# Side-chain swaps in a minibinder directed at ClpS

The target is the ATP-dependent Clp protease adapter protein ClpS from Cyanobacteriota.

Target sequence: MSVETIEKRSTTRKIAPRYRVLLHNDDFNTMEYVVETLLKTVSSLTQPQAVSIMMEAHNSGLALVITCAQEHAEFYCETLNNHGLTSTIEPEE

Starting binder sequence: STDEERLAAIVEEGMQYIEYAVKKGLDPEAAGLELIYNMTPDEAREFARAFFEALKKRIPENLAEFNELERIVFEEIDEMERRARQ

The predicted pose of the binder on its target:
Amino acid sequence: MSVETIEKRSTTRKIAPRYRVLLHNDDFNTMEYVVETLLKTVSSLTQPQAVSIMMEAHNSGLALVITCAQEHAEFYCETLNNHGLTSTIEPEE
Amino acid sequence: STDEERLAAIVEEGMQYIEYAVKKGLDPEAAGLELIYNMTPDEAREFARAFFEALKKRIPENLAEFNELERIVFEEIDEMERRARQ
Repeated sequence: MSVETIEKRSTTRKIAPRYRVLLHNDDFNTMEYVVETLLKTVSSLTQPQAVSIMMEAHNSGLALVITCAQEHAEFYCETLNNHGLTSTIEPEE
Repeated sequence: STDEERLAAIVEEGMQYIEYAVKKGLDPEAAGLELIYNMTPDEAREFARAFFEALKKRIPENLAEFNELERIVFEEIDEMERRARQ
């Protein structure tokens, strides 16, 4: 295995465009349900982080959930929407 | 405990992501490697052991594909560990 092969795998993930996963305000679901759904969908979040994201969306209309590679961001977004939350993605800039 | 709950949550997300990737026609190898890219080698080994055990039990009809994916993921973890020691 070549050094170039190893660096390509690692470097490709670091260079790949990143996407923001956003959570929008939700007037239909309980705060508890939103936090629970965030924790089940995005396992890298801690409970305080999920509470903070939910509160930001509630108070400001929009919150950043996580920034990640495009395919994973699409997965998170689809999963959150399938659970009745309102989520979108956008490229990081 | 919080540690056990976190590992279970990470494993569950990983299984859902692989299932999603297969349905979308994404490369399962790339999807599997994506699961560990934010982990240290030690974290990735603990995750990978639990993940593949659960995945093979949950979807036994894809055992051969998951055995191959498992081999690829552990090879990447070994590579990550070698890079960390240089």

All structures, and the effect of every swap on binding, are computational predictions rather than measurements.

## 1. Y20W

The first variant carries Y20W in binder helix 1, where the tyrosine rests against target F75 and E78. When introduced into this binder, the swap is predicted to improve binding, and the variant becomes the current lead. The binder repositions, with W20 covering target E71, E74 and F75 and hydrogen bonding to E78. The larger indole probably spans more of this target helix while offering its acidic surface a hydrogen bond donor.

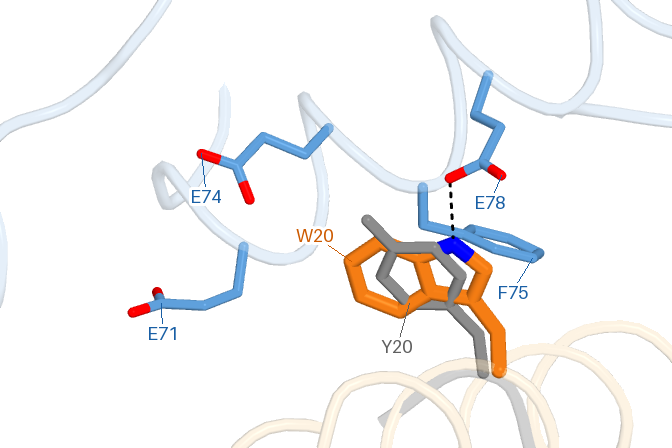
Y20W, with the old side chain in gray, the new one in orange, and target E71, E74, F75 and E78 in blue. Only one of the repeated predictions is pictured each time, with dashes for its possible hydrogen bonds; a bond that most other predictions lack is treated as absent in the text.

## 2. Y17S, L26G and R83Q

Y17S removes a helix 1 ring lying against target H72 and F75, L26G removes a loop side chain touching target E71, and R83Q alters a helix 4 residue without a regular partner. Predicted binding goes down sharply, and the lead is kept. The variant cannot be placed reliably on the target. Lost packing at binder positions 17 and 26 is a plausible cause, though the swaps cannot be separated.

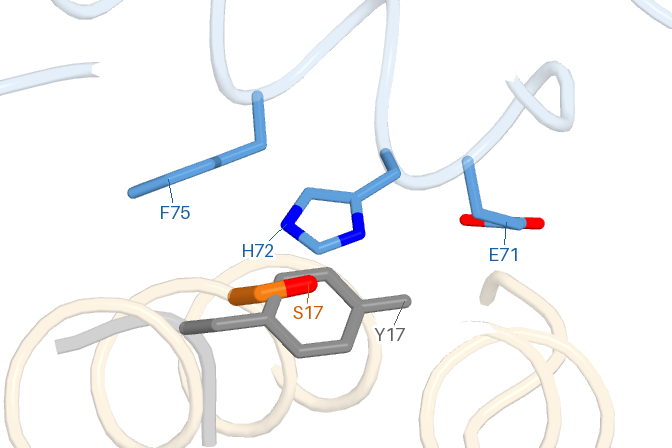
Y17S beside target E71, H72 and F75.

## 3. I10A and P28L

I10A shortens a helix 1 residue that grazes target S43, while P28L replaces a helix 2 proline with no consistent target contact. The pair amounts to a predicted gain for binding, and both swaps enter the lead. A10 still only grazes target S43, L28 finds no partner, and binder R83 now approaches the similarly charged target R13. These contacts do not explain the gain.

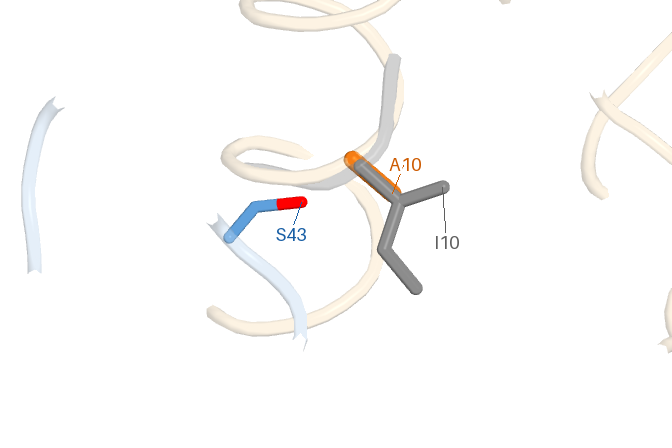
I10A beside target S43.

## 4. A10E, W20I and E34L

A10E puts an acid near target S43, and W20I removes the indole from target E71, E74, F75 and E78. E34L replaces a helix 2 glutamate that touches target A69 and hydrogen bonds to target H72. Relative to the current lead, modelled binding deteriorates greatly, and the swaps are dropped. No dependable complex emerges, perhaps because two side chains that both pack and hydrogen bond become purely aliphatic at once.

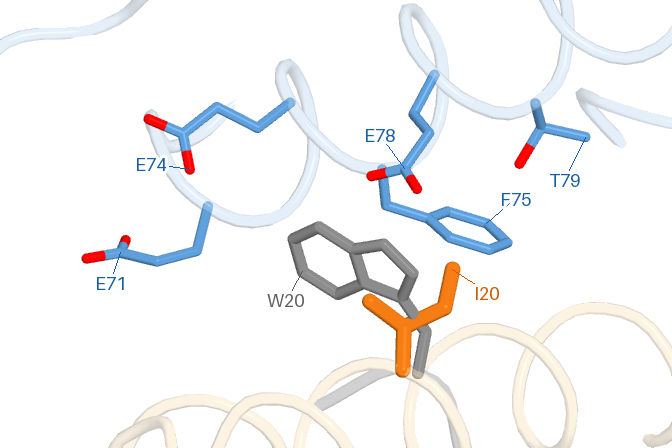
W20I, overlaid on the earlier design's pose, with target E71, E74, F75, E78 and T79.

## 5. Y17A and W20Y

Y17A removes a ring that now contacts target E71, H72 and F75, and W20Y restores tyrosine where the indole spans target E71, E74, F75 and E78. Together they are predicted to impair binding severely, so the lead stands.

In a shifted pose, A17 reaches only target F75, while Y20 keeps the bond to target E78 but loses E71. Binder E13 and E34 both lose their hydrogen bonds to target H72, with E34 gaining a salt bridge to target R18 and contact with C68. Binder D27 also nears the like charge of target E71. The two original rings may therefore help hold the surrounding polar contacts in register.

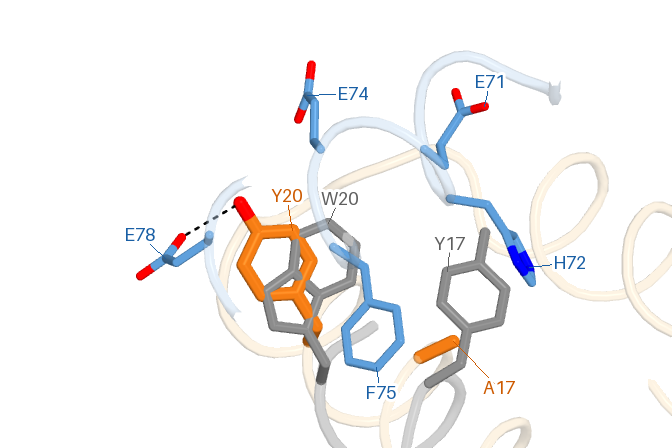
W20Y and Y17A with target E71, H72, E74, F75 and E78.

## 6. E34H

E34H alone replaces the glutamate that lies against target A69 and H72 and hydrogen bonds to the latter. Computed binding falls steeply, and the swap is not retained. H34 keeps only the contact with target A69. A flexible carboxylate appears to be a much better partner for the target histidine than a second imidazole.

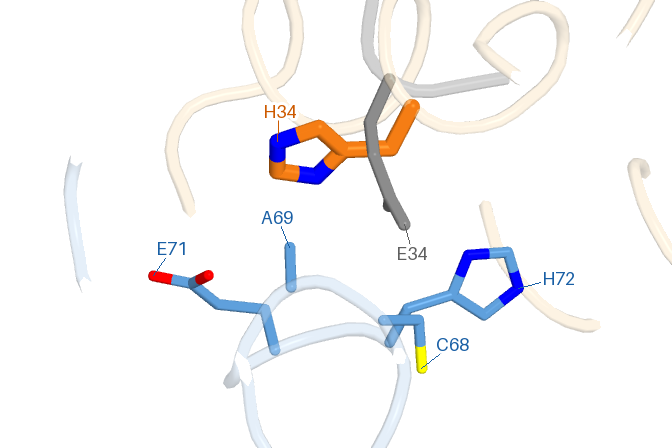
E34H with target C68, A69, E71 and H72.

## 7. W20Q

W20Q exchanges the indole, which covers target E71, E74 and F75 and bonds to E78, for an amide. This registers as a large predicted loss for binding, leaving the lead unchanged. The binder's placement becomes uncertain. Since glutamine can also donate a hydrogen bond, the broad aromatic surface is probably what it fails to replace.

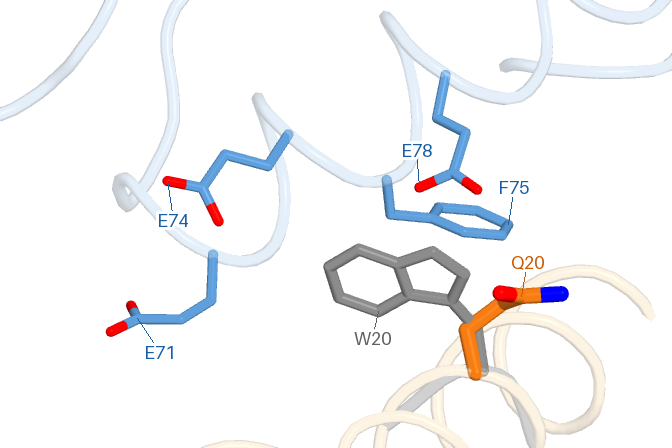
W20Q, overlaid on the earlier design's pose, with target E71, E74, F75 and E78.

## 8. W20Q and A31S

W20Q again takes the indole off the target helix, now alongside A31S at a helix 2 site lacking stable target contact. Against the current lead, predicted binding deteriorates markedly, and neither swap is kept. Again there is no trustworthy arrangement of the two chains. W20Q alone suffices for such a loss, so little can be inferred about S31 beyond its failure to compensate.

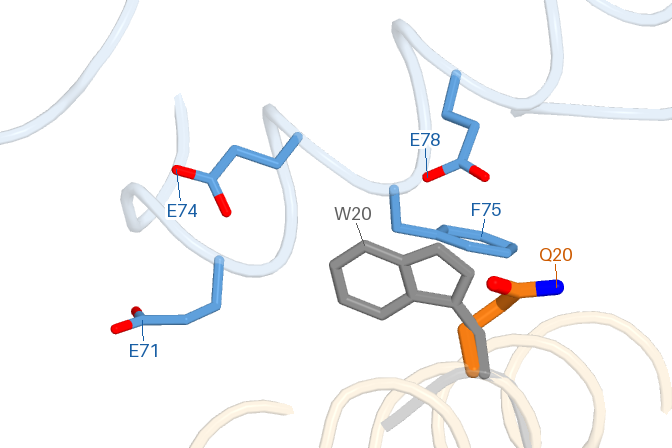
W20Q in the double variant, overlaid on the earlier design's pose, with target E71, E74, F75 and E78.

## 9. Q16V and W20Y

Q16V alters a helix 1 residue resting on target F75, and W20Y shrinks the neighbouring ring, which shares that partner. In combination they are expected to impair binding, and the lead is retained.

Both new residues touch target F75, and Y20 bonds to target E78, but its contacts with target E71 and E74 disappear, as does the salt bridge from binder K24 to target E78. New links from binder Y17 to the target H72 backbone, and from binder E34 to target R18 and the A69 backbone, apparently do not compensate. The loss is milder than in variant 5, suggesting that keeping Y17 matters.

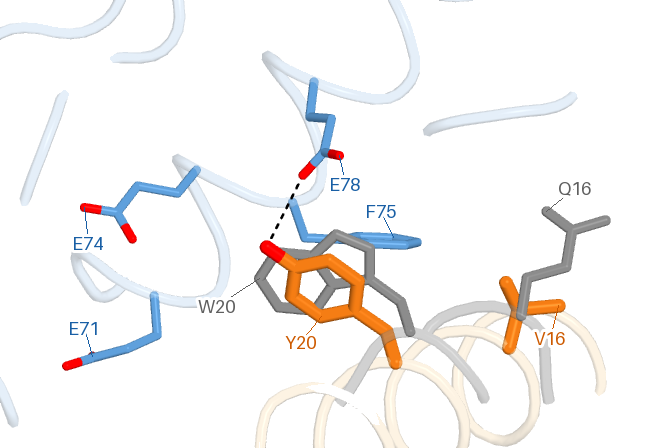
W20Y and Q16V with target E71, E74, F75 and E78.

## 10. R83W

R83W removes a positive charge in helix 4 that sits close to target R13. Predicted binding stays about level, and the swap is not adopted. The pose moves, and W83 makes no lasting target contact. The apparent repulsion between the arginines probably costs little.

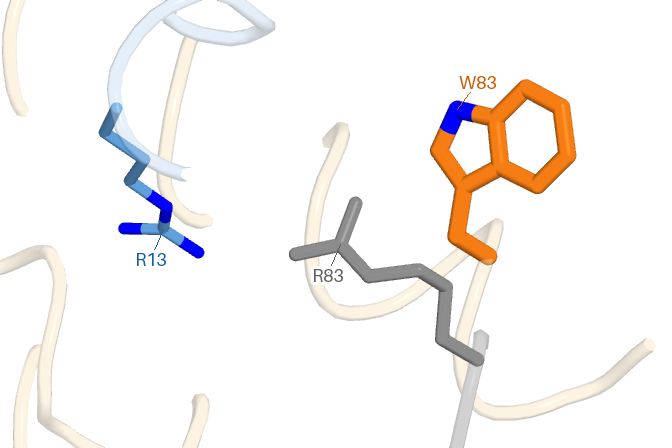
R83W with target R13.

## 11. Q16G, W20R and E46A

Q16G and W20R replace two side chains lying on target F75, while E46A changes a helix 3 residue with no regular target partner. The combination is a heavy predicted loss for binding and is set aside. No well-defined complex results. Arginine might seem suited to the nearby target glutamates, but its charge may not substitute for the indole, and glycine could also destabilize helix 1.

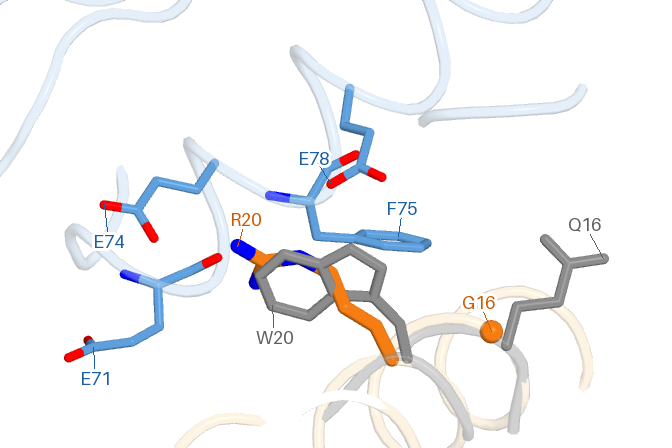
W20R and Q16G, overlaid on the earlier design's pose, with target E71, E74, F75 and E78.

## 12. K24R and E34Q

K24R changes the helix 1 lysine paired with target E78, and E34Q neutralizes the glutamate at target A69 and H72. Relative to the current lead, computed binding deteriorates, so both are discarded. R24 preserves the salt bridge, whereas Q34 loses the hydrogen bond and only brushes target H72. This points to the missing carboxylate, although an effect of R24 is not excluded.

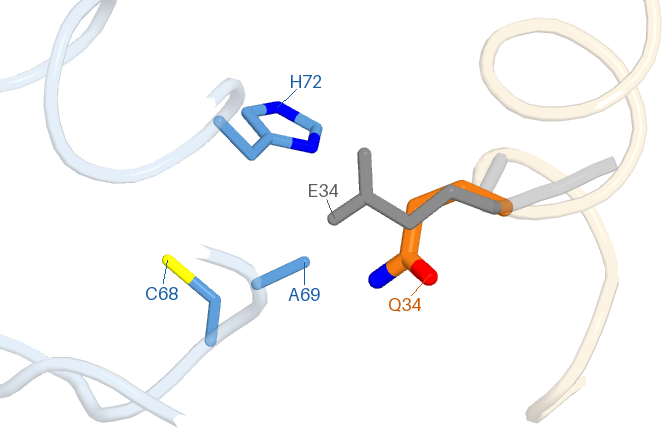
E34Q with target C68, A69 and H72.

## 13. A10Q and A31L

A10Q lengthens the residue skirting target S43, and A31L enlarges a helix 2 alanine that makes no sustained target contact. Introduced together, they are predicted to improve binding, and both join the lead.

Q10 remains marginal, but L31 now lies against target E71. As the pose adjusts, binder Y17 gains a hydrogen bond to the target H72 backbone, while binder L26, E34 and R83 draw away from target E71, A69 and R13, respectively. Leucine plausibly fills unused space at the interface, though neither swap is tested alone.

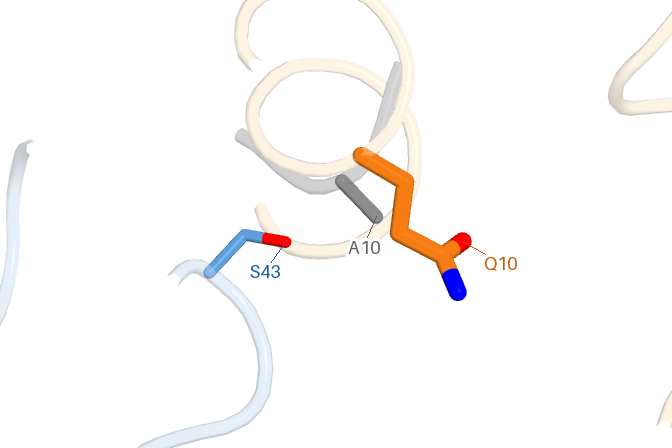
A10Q beside target S43.

## 14. W20L and E34N

W20L replaces the indole spanning target E71, E74, F75 and E78, and E34N replaces the acid bonded to target H72. Modelled binding drops sharply, and the lead stays as it is. The binder has no reliable position on the target. Leucine lacks a flat ring and a donor, and asparagine is shorter than glutamate and neutral, so either could contribute.

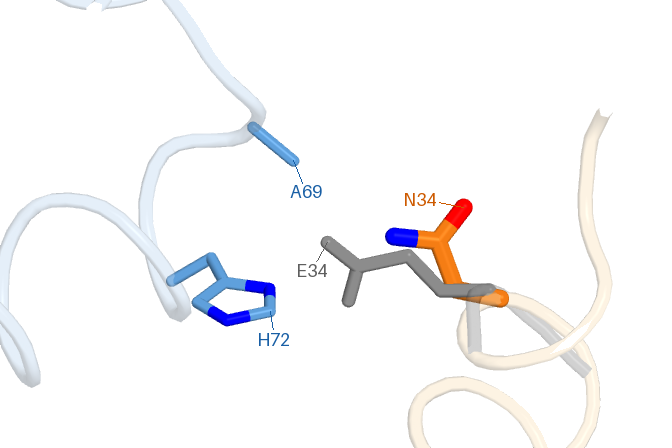
E34N, overlaid on the earlier design's pose, with target A69 and H72.

## 15. A9L and L35D

A9L in helix 1 and L35D in helix 2 change residues in only glancing contact with target S43 and H72, respectively. The pair represents a large predicted loss for binding and is not carried forward. L9 stays peripheral and D35 has no settled partner, yet the pose changes: binder Y17 loses target E71, and both Y17 and E34 lose their hydrogen bonds to target H72. The effect may be indirect, for example through aspartate disturbing hydrophobic packing within the binder.

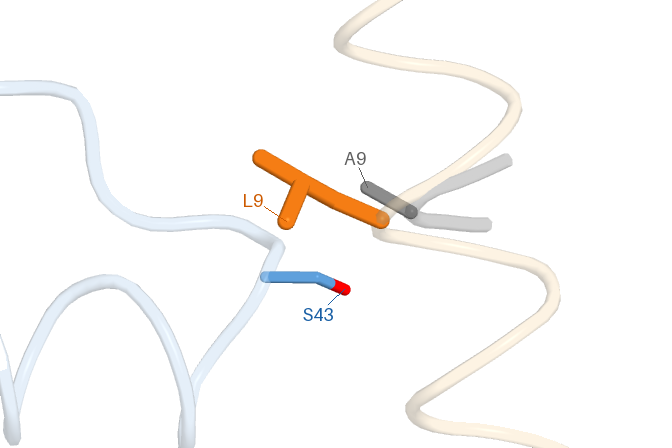
A9L beside target S43, with the old binder overlaid on the new pose.

## 16. D3P, Q10Y and L26Y

D3P alters a residue early in helix 1 with no regular target contact. Q10Y and the loop swap L26Y place rings at positions that only skim target S43 and E71, respectively. Relative to the current lead, predicted binding improves, and all three are adopted.

In the adjusted pose, Y26 rests against target E71 and hydrogen bonds to target E74, while P3 and Y10 add no contacts. Like W20, Y26 offers an acidic surface both a ring and a donor, which may explain the gain, although its share is not isolated.

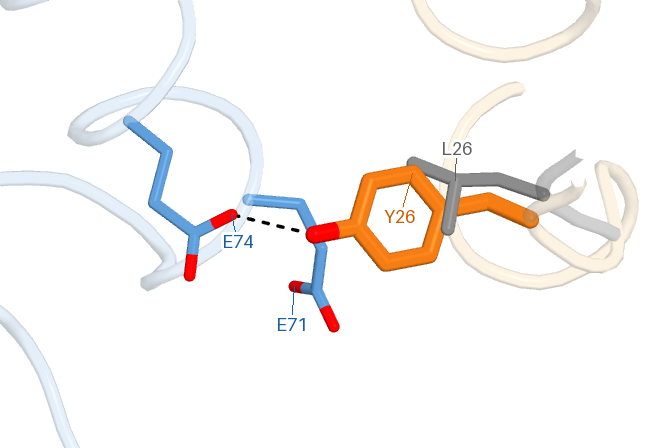
L26Y with target E71 and E74.

## 17. Y17D

Y17D replaces the tyrosine that contacts target E71, H72 and F75 and bonds to the H72 backbone. On its own, the swap is predicted to impair binding severely, and the lead is kept. No credible bound arrangement remains. Aspartate probably both forfeits the aromatic packing and brings an unfavorable charge near target E71.

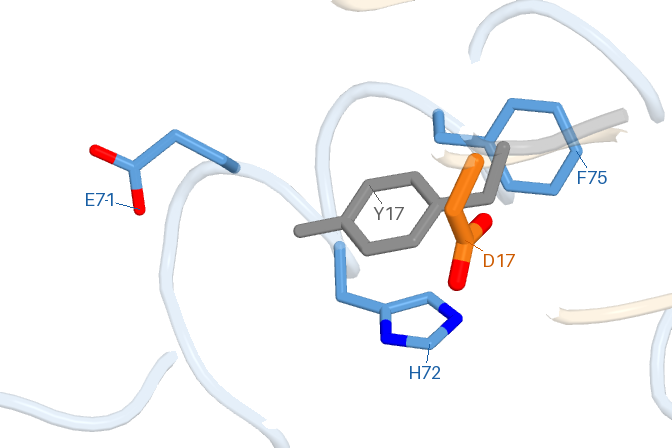
Y17D, overlaid on the earlier design's pose, with target E71, H72 and F75.

## 18. E13V and Y17I

E13V removes a helix 1 glutamate that hydrogen bonds to target H72, Y76 and both the side chain and backbone of S43. Y17I removes the ring lying on target E71, H72 and F75. Computed binding goes down greatly, and both swaps are dropped. The complex is too uncertain for its contacts to be read. Neither branched side chain can hydrogen bond, so hydrophobicity alone seems insufficient for this pair of positions.

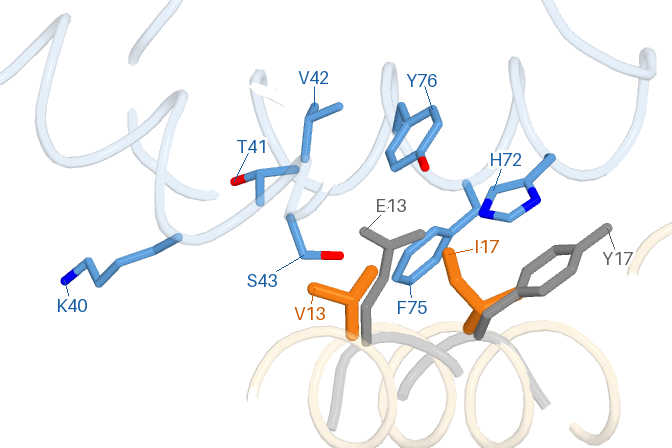
E13V and Y17I, overlaid on the earlier design's pose, with target residues including S43, H72, F75 and Y76.

## 19. Q16K and M80R

Q16K changes the glutamine resting on target F75, and M80R changes a helix 4 residue without persistent target contact. The pair is essentially neutral for predicted binding, and the lead is unchanged. K16 still touches target F75, and R80 gains no partner. Lysine's methylene groups can presumably pack much as those of glutamine do.

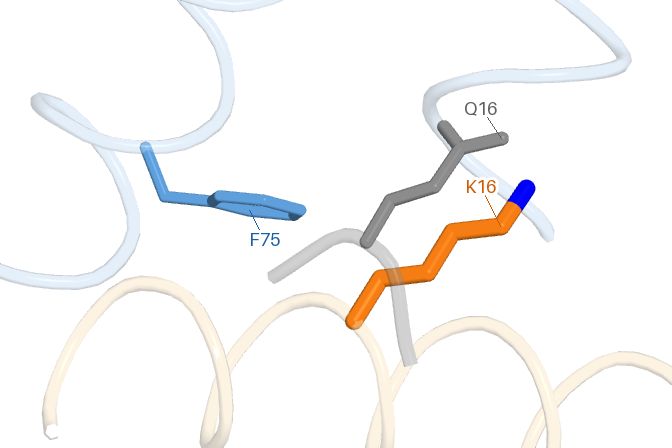
Q16K beside target F75.

## The best design and what the target favors

Variant 16 is the best of the series and is predicted to bind far better than the start, with a confidently modelled interface. It differs from the start by D3P, I10Y, Y20W, L26Y, P28L and A31L.

Final binder sequence: STPEERLAAYVEEGMQYIEWAVKKGYDLEALGLELIYNMTPDEAREFARAFFEALKKRIPENLAEFNELERIVFEEIDEMERRARQ

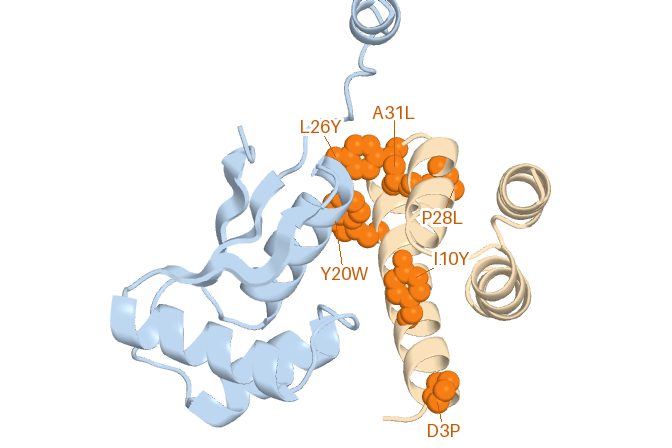
The final complex, with the target in pale blue, the binder in pale orange and side chains that differ from the start as orange spheres.

The predictions favor aromatic side chains that can also donate hydrogen bonds along the target helix from E71 to E78: tyrosine at binder position 17, tryptophan at 20 and, less certainly, tyrosine at 26. They also favor glutamate at 34 to engage target H72. Glutamate at 13 ties together target S43, H72 and Y76, though it is never varied alone. Supporting contacts come from a positive residue at 24 facing target E78, leucine at 31 against target E71, and glutamine or lysine at 16 on target F75.

The predictions argue against non-aromatic residues at binder positions 17 and 20 and against giving up either glutamate. With less certainty, they discourage glycine at 16 or 26, and bulk at 9 combined with an acid at 35. Binder positions 80 and 83 appear tolerant, whereas the residues surrounding target H72 and F75 are best preserved as a group.